Q: Which residue stands out at this site on the target, a bacterial response regulator transcription factor?

A: A glycine in a loop. With no side chain, it lets a binder come right up to the target's backbone.

Q: Here is the target: MGITQYAGEHALTERETDVLRQIADGRSNKQIARFLDLAEETVKTHVKNILAKLRADDRTHAVTIAVRRGIIEL

And here is the starting design, an 81-residue minibinder: HHHHHHELRILLRLIRALPRIARKYRERARRLREAKAPKPPPKNDDDDDDDVESIAKRFEKQARYFEREKRRLERELRRQQ

This is the structural model for those sequences.
């Protein structure tokens, strides 16, 4: 794994992947919070972390990157 | 063992998926407007603004992003062929 520049720090957690799947489904942060039984602020934090880890400009760009990388499938 | 075949497969996956995602966002905007009710004052910095029209416009903007990205990738696919 020393070859991969993105190992560890750039991997999404299970919860972050769950949130990203909901974004791909068109859900708002409030809807995601309700669906995953999280506080809305927790969802916002997950989105911020997802954007940082994927180096995405916004949540829609993050979905595109995730589909490209095979992190989520439709 | 062609790297072009793998990248082409990824491009085709994206071109197929992006309009499906866009459609989900447009449907959410449509359903929101159809369920319209009087609204409270809008809240400040949230994608869950109580103003129905503001939220619907945000969903449509996001749908347009996915549609535009699909077209961009289609142009890229043509350049590779």
């Amino acid at each position: 794994m020393g070859i991969t520049q993105y190992a560890g720090e750039h991997a999404l957690t299970e919860r972050e992947t769950d949130v990203l799947r909901q974004i791909a489904d068109g859900r708002s942060n409030k809807q995601i919070a309700r669906f995953l039984d999280l506080a809305e602020e927790t969802v916002k934090t997950h989105v911020k972390n997802i954007l940082a880890k994927l180096r995405a400009d916004d949540r829609t760009h993050a979905v595109t990157i995730a589909v490209r990388r095979g992190i989520i499938e439709l | 063992h062609h790297h072009h075949h793998h990248e082409l497969r990824i491009l085709l996956r994206l071109i197929r998926a992006l309009p499906r995602i866009a459609r989900k966002y447009r449907e959410r905007a449509r359903r929101l407007r159809e369920a319209k009710a009087p609204k409270p004052p809008p809240k400040n910095d949230d994608d869950d603004d109580d103003d129905v029209e503001s939220i619907a416009k945000r969903f449509e903007k996001q749908a347009r992003y996915f549609e535009r990205e699909k077209r961009r990738l289609e142009r890229e696919l043509r350049r590779q062929q």

How are substitutions in the binder judged?

A: Each round is compared with the baseline, the best design so far. Structures and binding changes alike are computed predictions, not measurements.

Q: Does R28K favour binding or disfavour it?

A: It strongly disfavours it, in the prediction. Arg28, in the binder's first helix, lies against target Gly26 and Arg27 and hydrogen-bonds to the backbone of Asp25 and Gly26. The lysine variant has no reliable pose. Since the charge is unchanged, arginine's reach and forked tip probably matter.

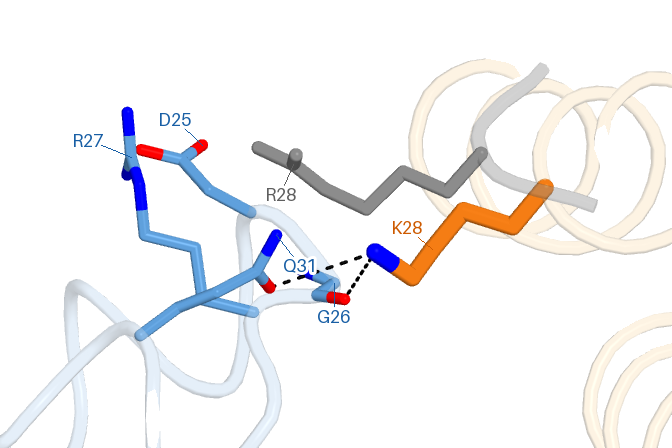
R28K beside target Asp25, Gly26, Arg27 and Gln31, with the old side chain gray, the new one orange and target residues blue. Throughout, dashed lines are the polar contacts of just the one model drawn; a bond that most other predictions lack is treated as absent in the text.

Q: Should A17P be avoided?

A: Yes, predicted binding drops steeply. Binder Ala17 only grazes target Val67 and Leu74, yet with proline the docking becomes uncertain. Proline lacks the backbone hydrogen a helix needs, so it may distort the first helix.

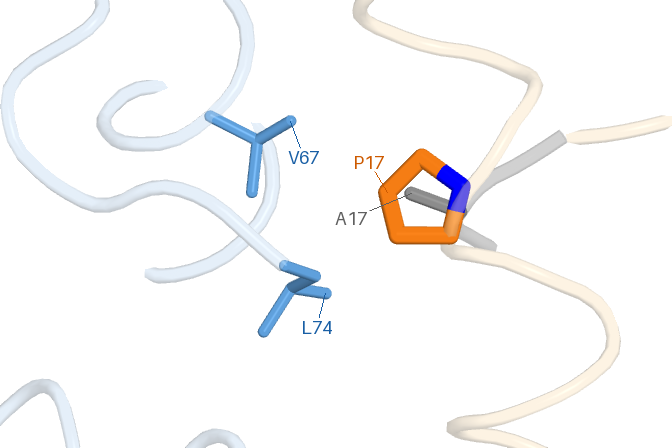
A17P beside target Val67 and Leu74.

Q: Do A17Y, K24N and R28L together leave the target bound more firmly than the baseline does?

A: No, far less firmly, as modelled, with no dependable placement. The binder gives up Lys24's salt bridge to target Asp25 and Arg28's bonds to the target backbone, while tyrosine may crowd position 17. The blame cannot be divided among them.

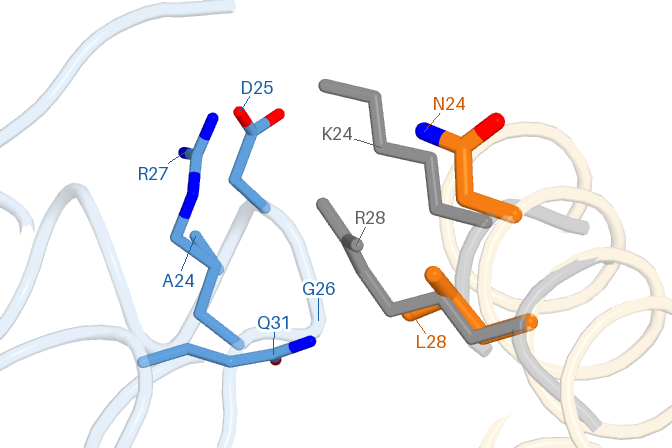
R28L and K24N near target Asp25, Gly26 and Arg27.

Q: Would you expect L14F to help the binder engage the target?

A: No, it is expected to hinder engagement. Leu14, in the binder's first helix, nestles against target Val67 and Arg68. Phenylalanine leaves the pose in doubt, perhaps because a rigid ring fits poorly where a branched chain sits.

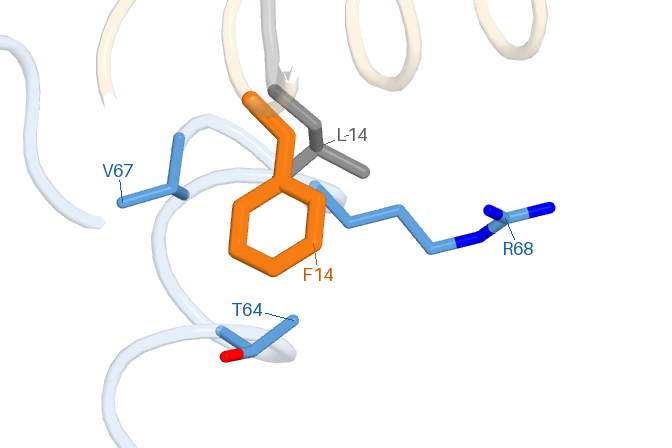
L14F beside target Thr64, Val67 and Arg68.

Q: What verdict would you give L18E?

A: Unfavourable; computed binding goes down. Binder Leu18, a helical turn further on, just brushes target Thr64, and the variant finds no convincing fit. A charge may be costly at the edge of this largely nonpolar contact.

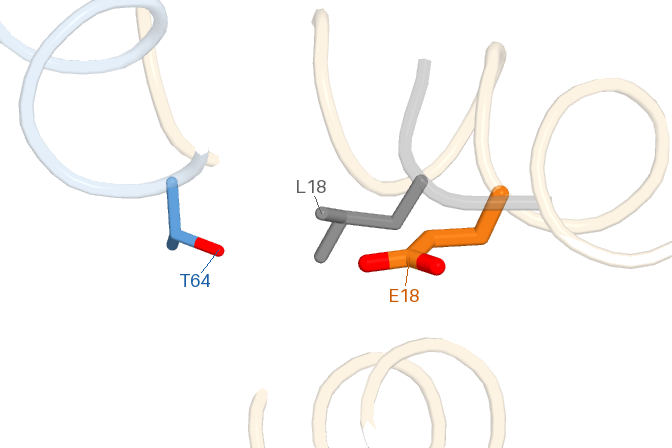
L18E beside target Thr64.

Q: Does R20I sacrifice binding strength?

A: No, predicted strength improves, and R20I enters the baseline. Arg20, in the binder's first helix, skims target Leu74, while isoleucine makes no lasting contact. Binder Arg28 also loses its bond to target Gly26, and binder Tyr65 its packing on target His61, so the contacts don't explain the gain.

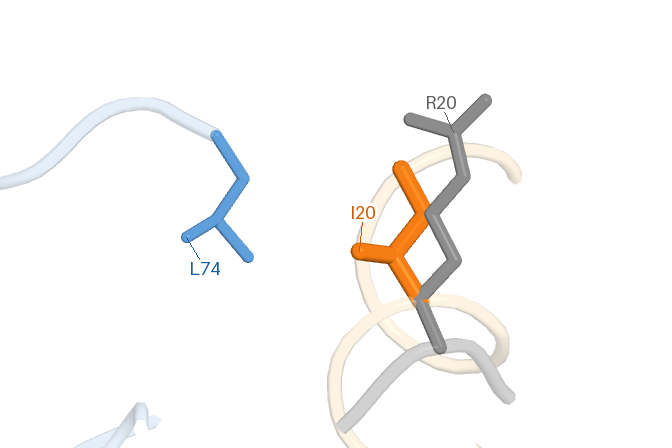
R20I near target Leu74.

Q: Is binding favoured or disfavoured by L14R?

A: Disfavoured, the model suggests. Where the binder's leucine rests on target Val67 and Arg68, arginine instead forms a salt bridge with target Asp57 and leans on His61, in a different pose. The new pairing apparently fails to repay the lost packing.

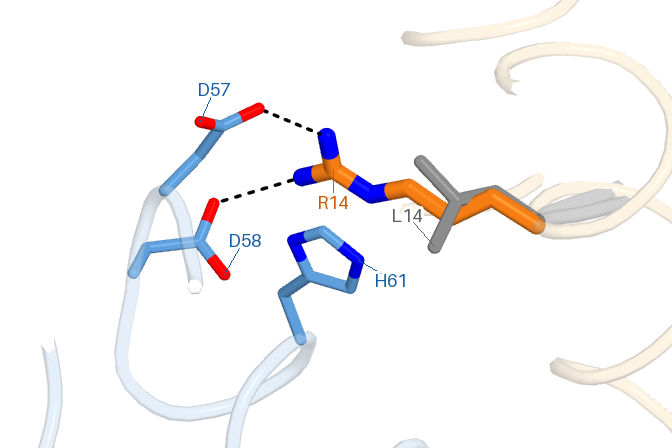
L14R with target Asp57, Asp58 and His61.

Q: Should the combination of L8I, D49V and F59K be avoided?

A: No, it boosts predicted binding, and all three are kept. In the binder's second helix, Phe59 hardly reaches target Gly26 and Gln31, whereas Lys59 hydrogen-bonds to Gln31 and the Gly26 backbone. Binder positions 8, in the first helix, and 49, in the loop, make no stable contact before or after. A hydrogen-bond donor plausibly suits this polar patch, but F59K is not tested alone.

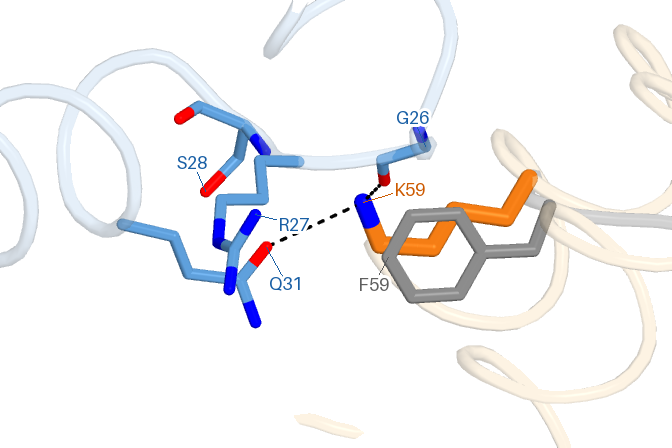
F59K beside target Gly26, Arg27, Ser28 and Gln31.

Q: I'm curious whether L14F, L18K and Y25F leave the target held more firmly.

A: No, much less firmly by prediction, and no clear pose emerges. Binder Tyr25 rests on target Gly26 and hydrogen-bonds to the Ile23 backbone, through a hydroxyl that phenylalanine lacks. L18K puts a charge near target Thr64, and L14F, already unfavourable alone, changes the residue now touching target Thr64, Val67 and Arg68. Each could contribute.

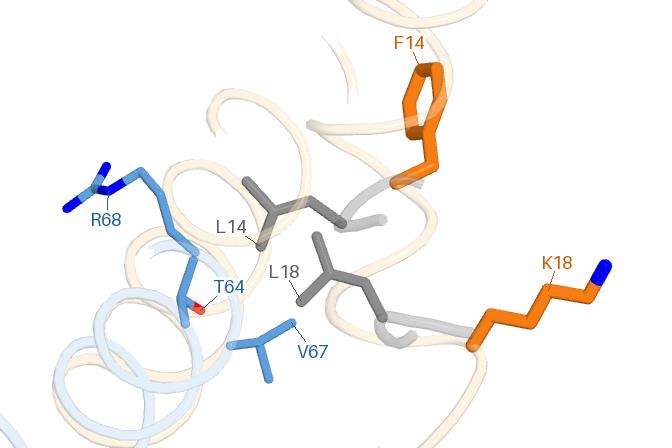
L14F and L18K near target Thr64, Val67 and Arg68.

Q: Would you expect R26Y, D50E and K59R to help engagement?

A: No, they are predicted to hinder it greatly, leaving the placement unresolved. In the binder, Arg26 has no regular target partner, Asp50 lightly touches target Lys30, and Lys59 bonds to target Gly26 and Gln31. A bulkier arginine might upset those bonds, but this round cannot separate the substitutions.

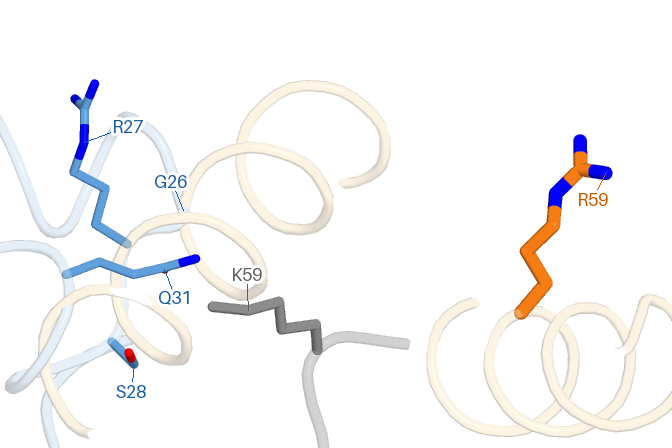
K59R beside target Gly26, Arg27, Ser28 and Gln31.

Q: What is your verdict on R13Q, L14F and F66Y together?

A: Unfavourable; modelled binding falls sharply, with no trustworthy pose. Binder Arg13 lies on target Val67 and bonds to the Arg68 backbone, which the shorter glutamine may not reach. Binder Phe66 covers target Thr60 and Val63, where an added hydroxyl may fit badly. With L14F also present, no single cause can be named.

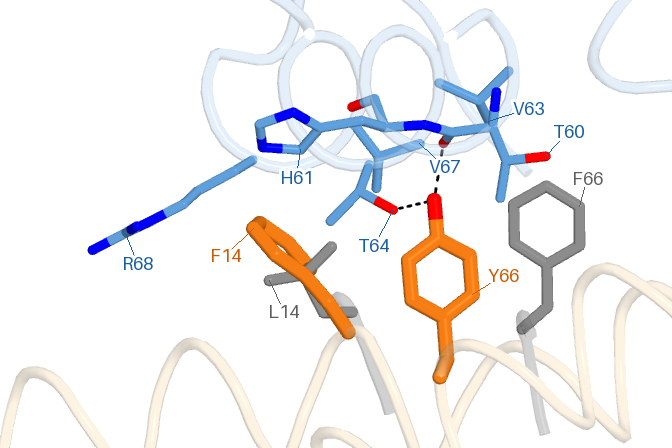
F66Y and L14F with target Thr60, Val63, Val67 and Arg68.

Q: Does R26Y alone sacrifice binding strength?

A: Yes, a great deal of predicted strength, and the docking turns uncertain. Binder Arg26 has no persistent target contact, so the interface offers no explanation; it may support the binder's own fold. R26Y could therefore account for the earlier loss alongside D50E and K59R.

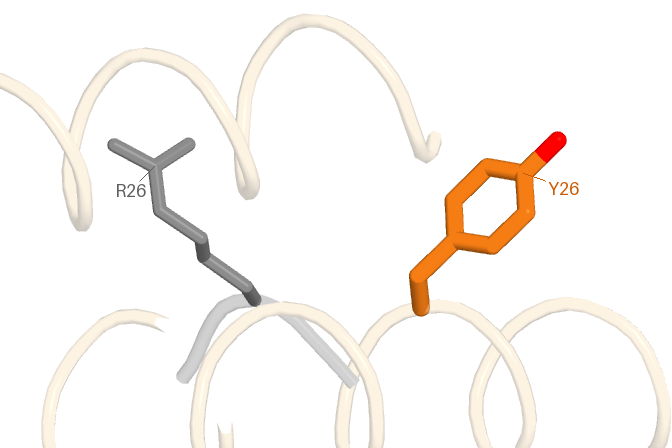
R26Y, with no target residue close enough to draw.

Q: Does K43G favour binding or disfavour it?

A: It favours it, as computed, and joins the baseline. Neither lysine nor glycine at this binder loop position keeps in touch with the target. Glycine may let the loop turn more easily, but the contacts supply no reason.

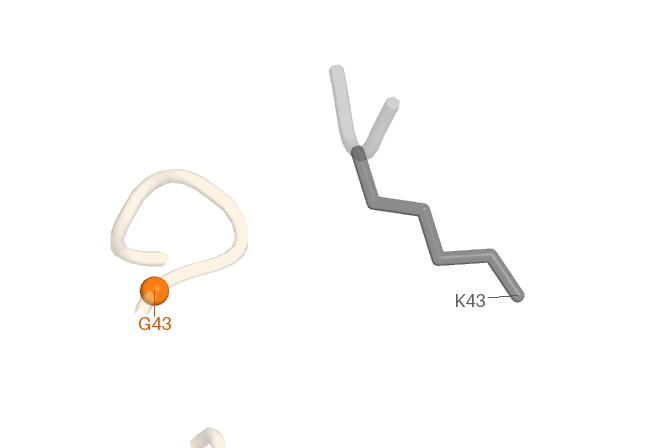
K43G, with no target residue near enough to show.

Q: Should E7M be avoided?

A: Not necessarily; it is predicted to be neutral, and the baseline stays. Both side chains sit clear of the target in the binder's first helix. Binder Arg13 gains a hydrogen bond to the backbone of target Val67, without evident benefit.

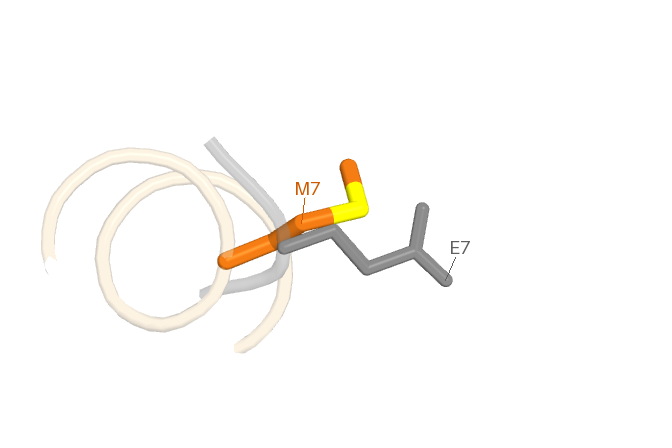
E7M, with no target residue within drawing range.

Q: Does K57R leave the target bound more firmly?

A: No, about as firmly in the model, so it is not kept. This second-helix substitution preserves the positive charge, and neither residue settles against the target.

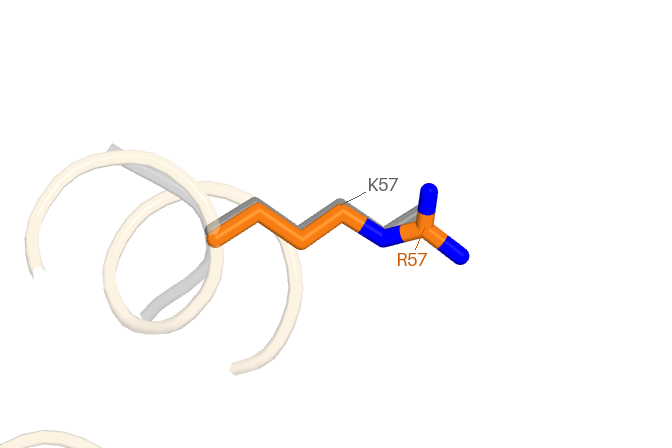
K57R, with no target residue close enough to appear.

Q: Would you expect R26Y to help now that the baseline carries K43G?

A: No, it is again expected to hinder engagement severely. Binder Arg26 still has no steady partner on the target, and the variant still lacks a credible pose. The altered loop does not rescue it.

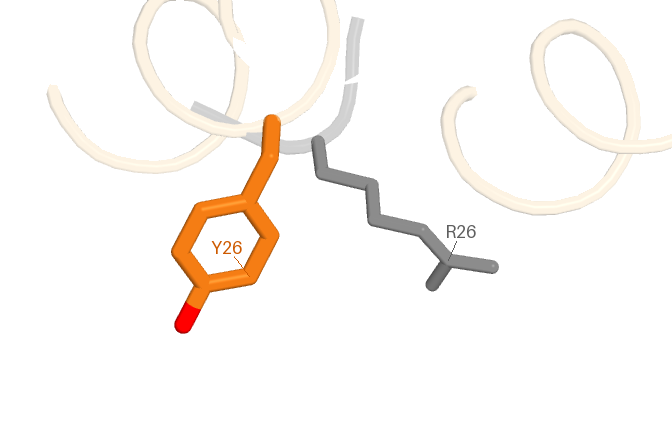
R26Y, with no target residue near enough to include.

Q: What verdict would you give F66V?

A: Unfavourable; predicted binding goes far down. The ring of Phe66, in the binder's second helix, presses on target Thr60 and Val63, and with valine the complex is poorly defined. Valine is also nonpolar, but is probably too short to reach, and it is less suited to a helix.

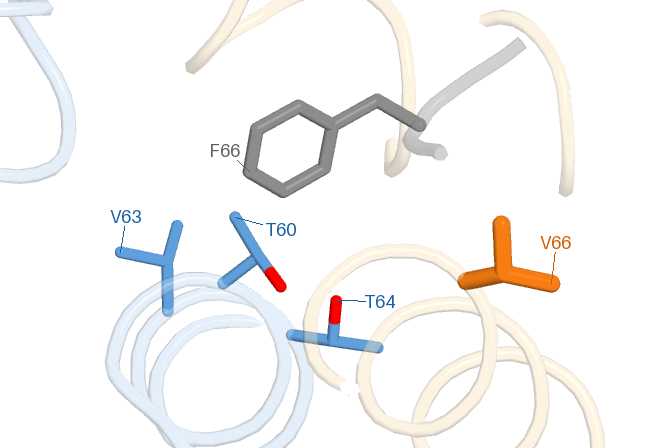
F66V beside target Thr60, Val63 and Thr64.

Q: Does D51N sacrifice binding strength?

A: No, computed strength is about preserved, though the substitution is not carried forward. Neither aspartate nor asparagine at this binder loop position holds a target contact, so the charge seems dispensable.

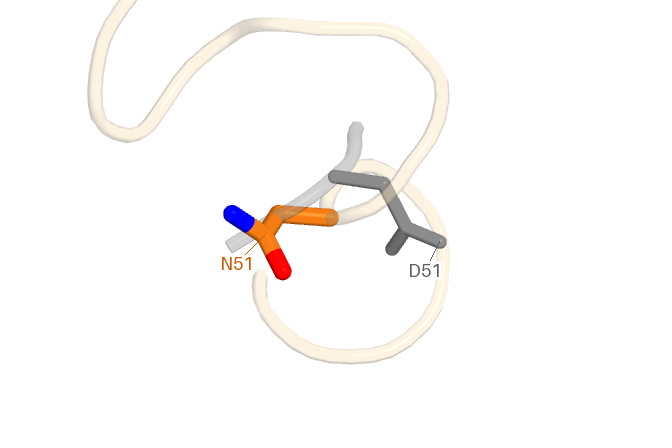
D51N, with no target residue close enough to draw.

Q: Which design comes out best overall?

A: The one carrying L8I, R20I, K43G, D49V and F59K. It is predicted to bind far better than the start, with a confidently modelled interface.

Its sequence is: HHHHHHEIRILLRLIRALPIIARKYRERARRLREAKAPKPPPGNDDDDVDDVESIAKRKEKQARYFEREKRRLERELRRQQ

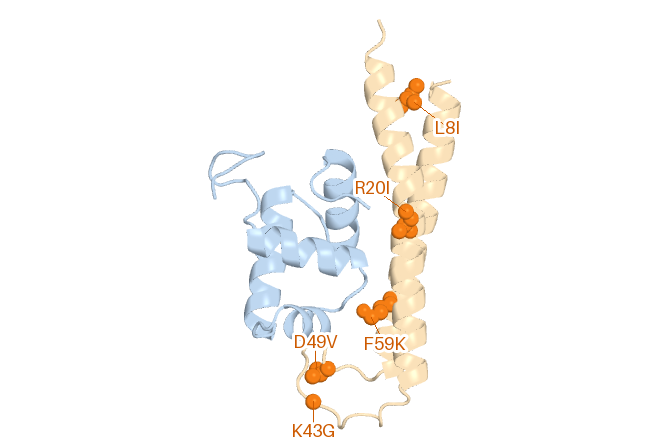
The whole final complex, with the target pale blue, the binder pale orange and side chains that differ from the start as orange spheres.

Q: So what does this target want from a binder?

A: The predictions favour nonpolar packing along the target helix from Thr60 to Arg68. On the binder, that means leucine at 14 and phenylalanine at 66, accompanied by Ile10, Arg13, Gln62 and Tyr65, with a small Ala17 and Ile21 meeting target Leu74.

Around target Gly26, they favour hydrogen-bond donors that reach the backbone: binder Arg28 and, on evidence from combined substitutions only, Tyr25 and Lys59. Binder Lys24 and Arg28 also pair with the negative charge of target Asp25.

They disfavour phenylalanine or arginine at binder position 14, proline at 17, glutamate at 18, lysine at 28 and valine at 66. Away from direct contact, they tolerate the substitutions tried at 7, 51 and 57, prefer Ile20 and Gly43, and strongly favour keeping Arg26 over tyrosine.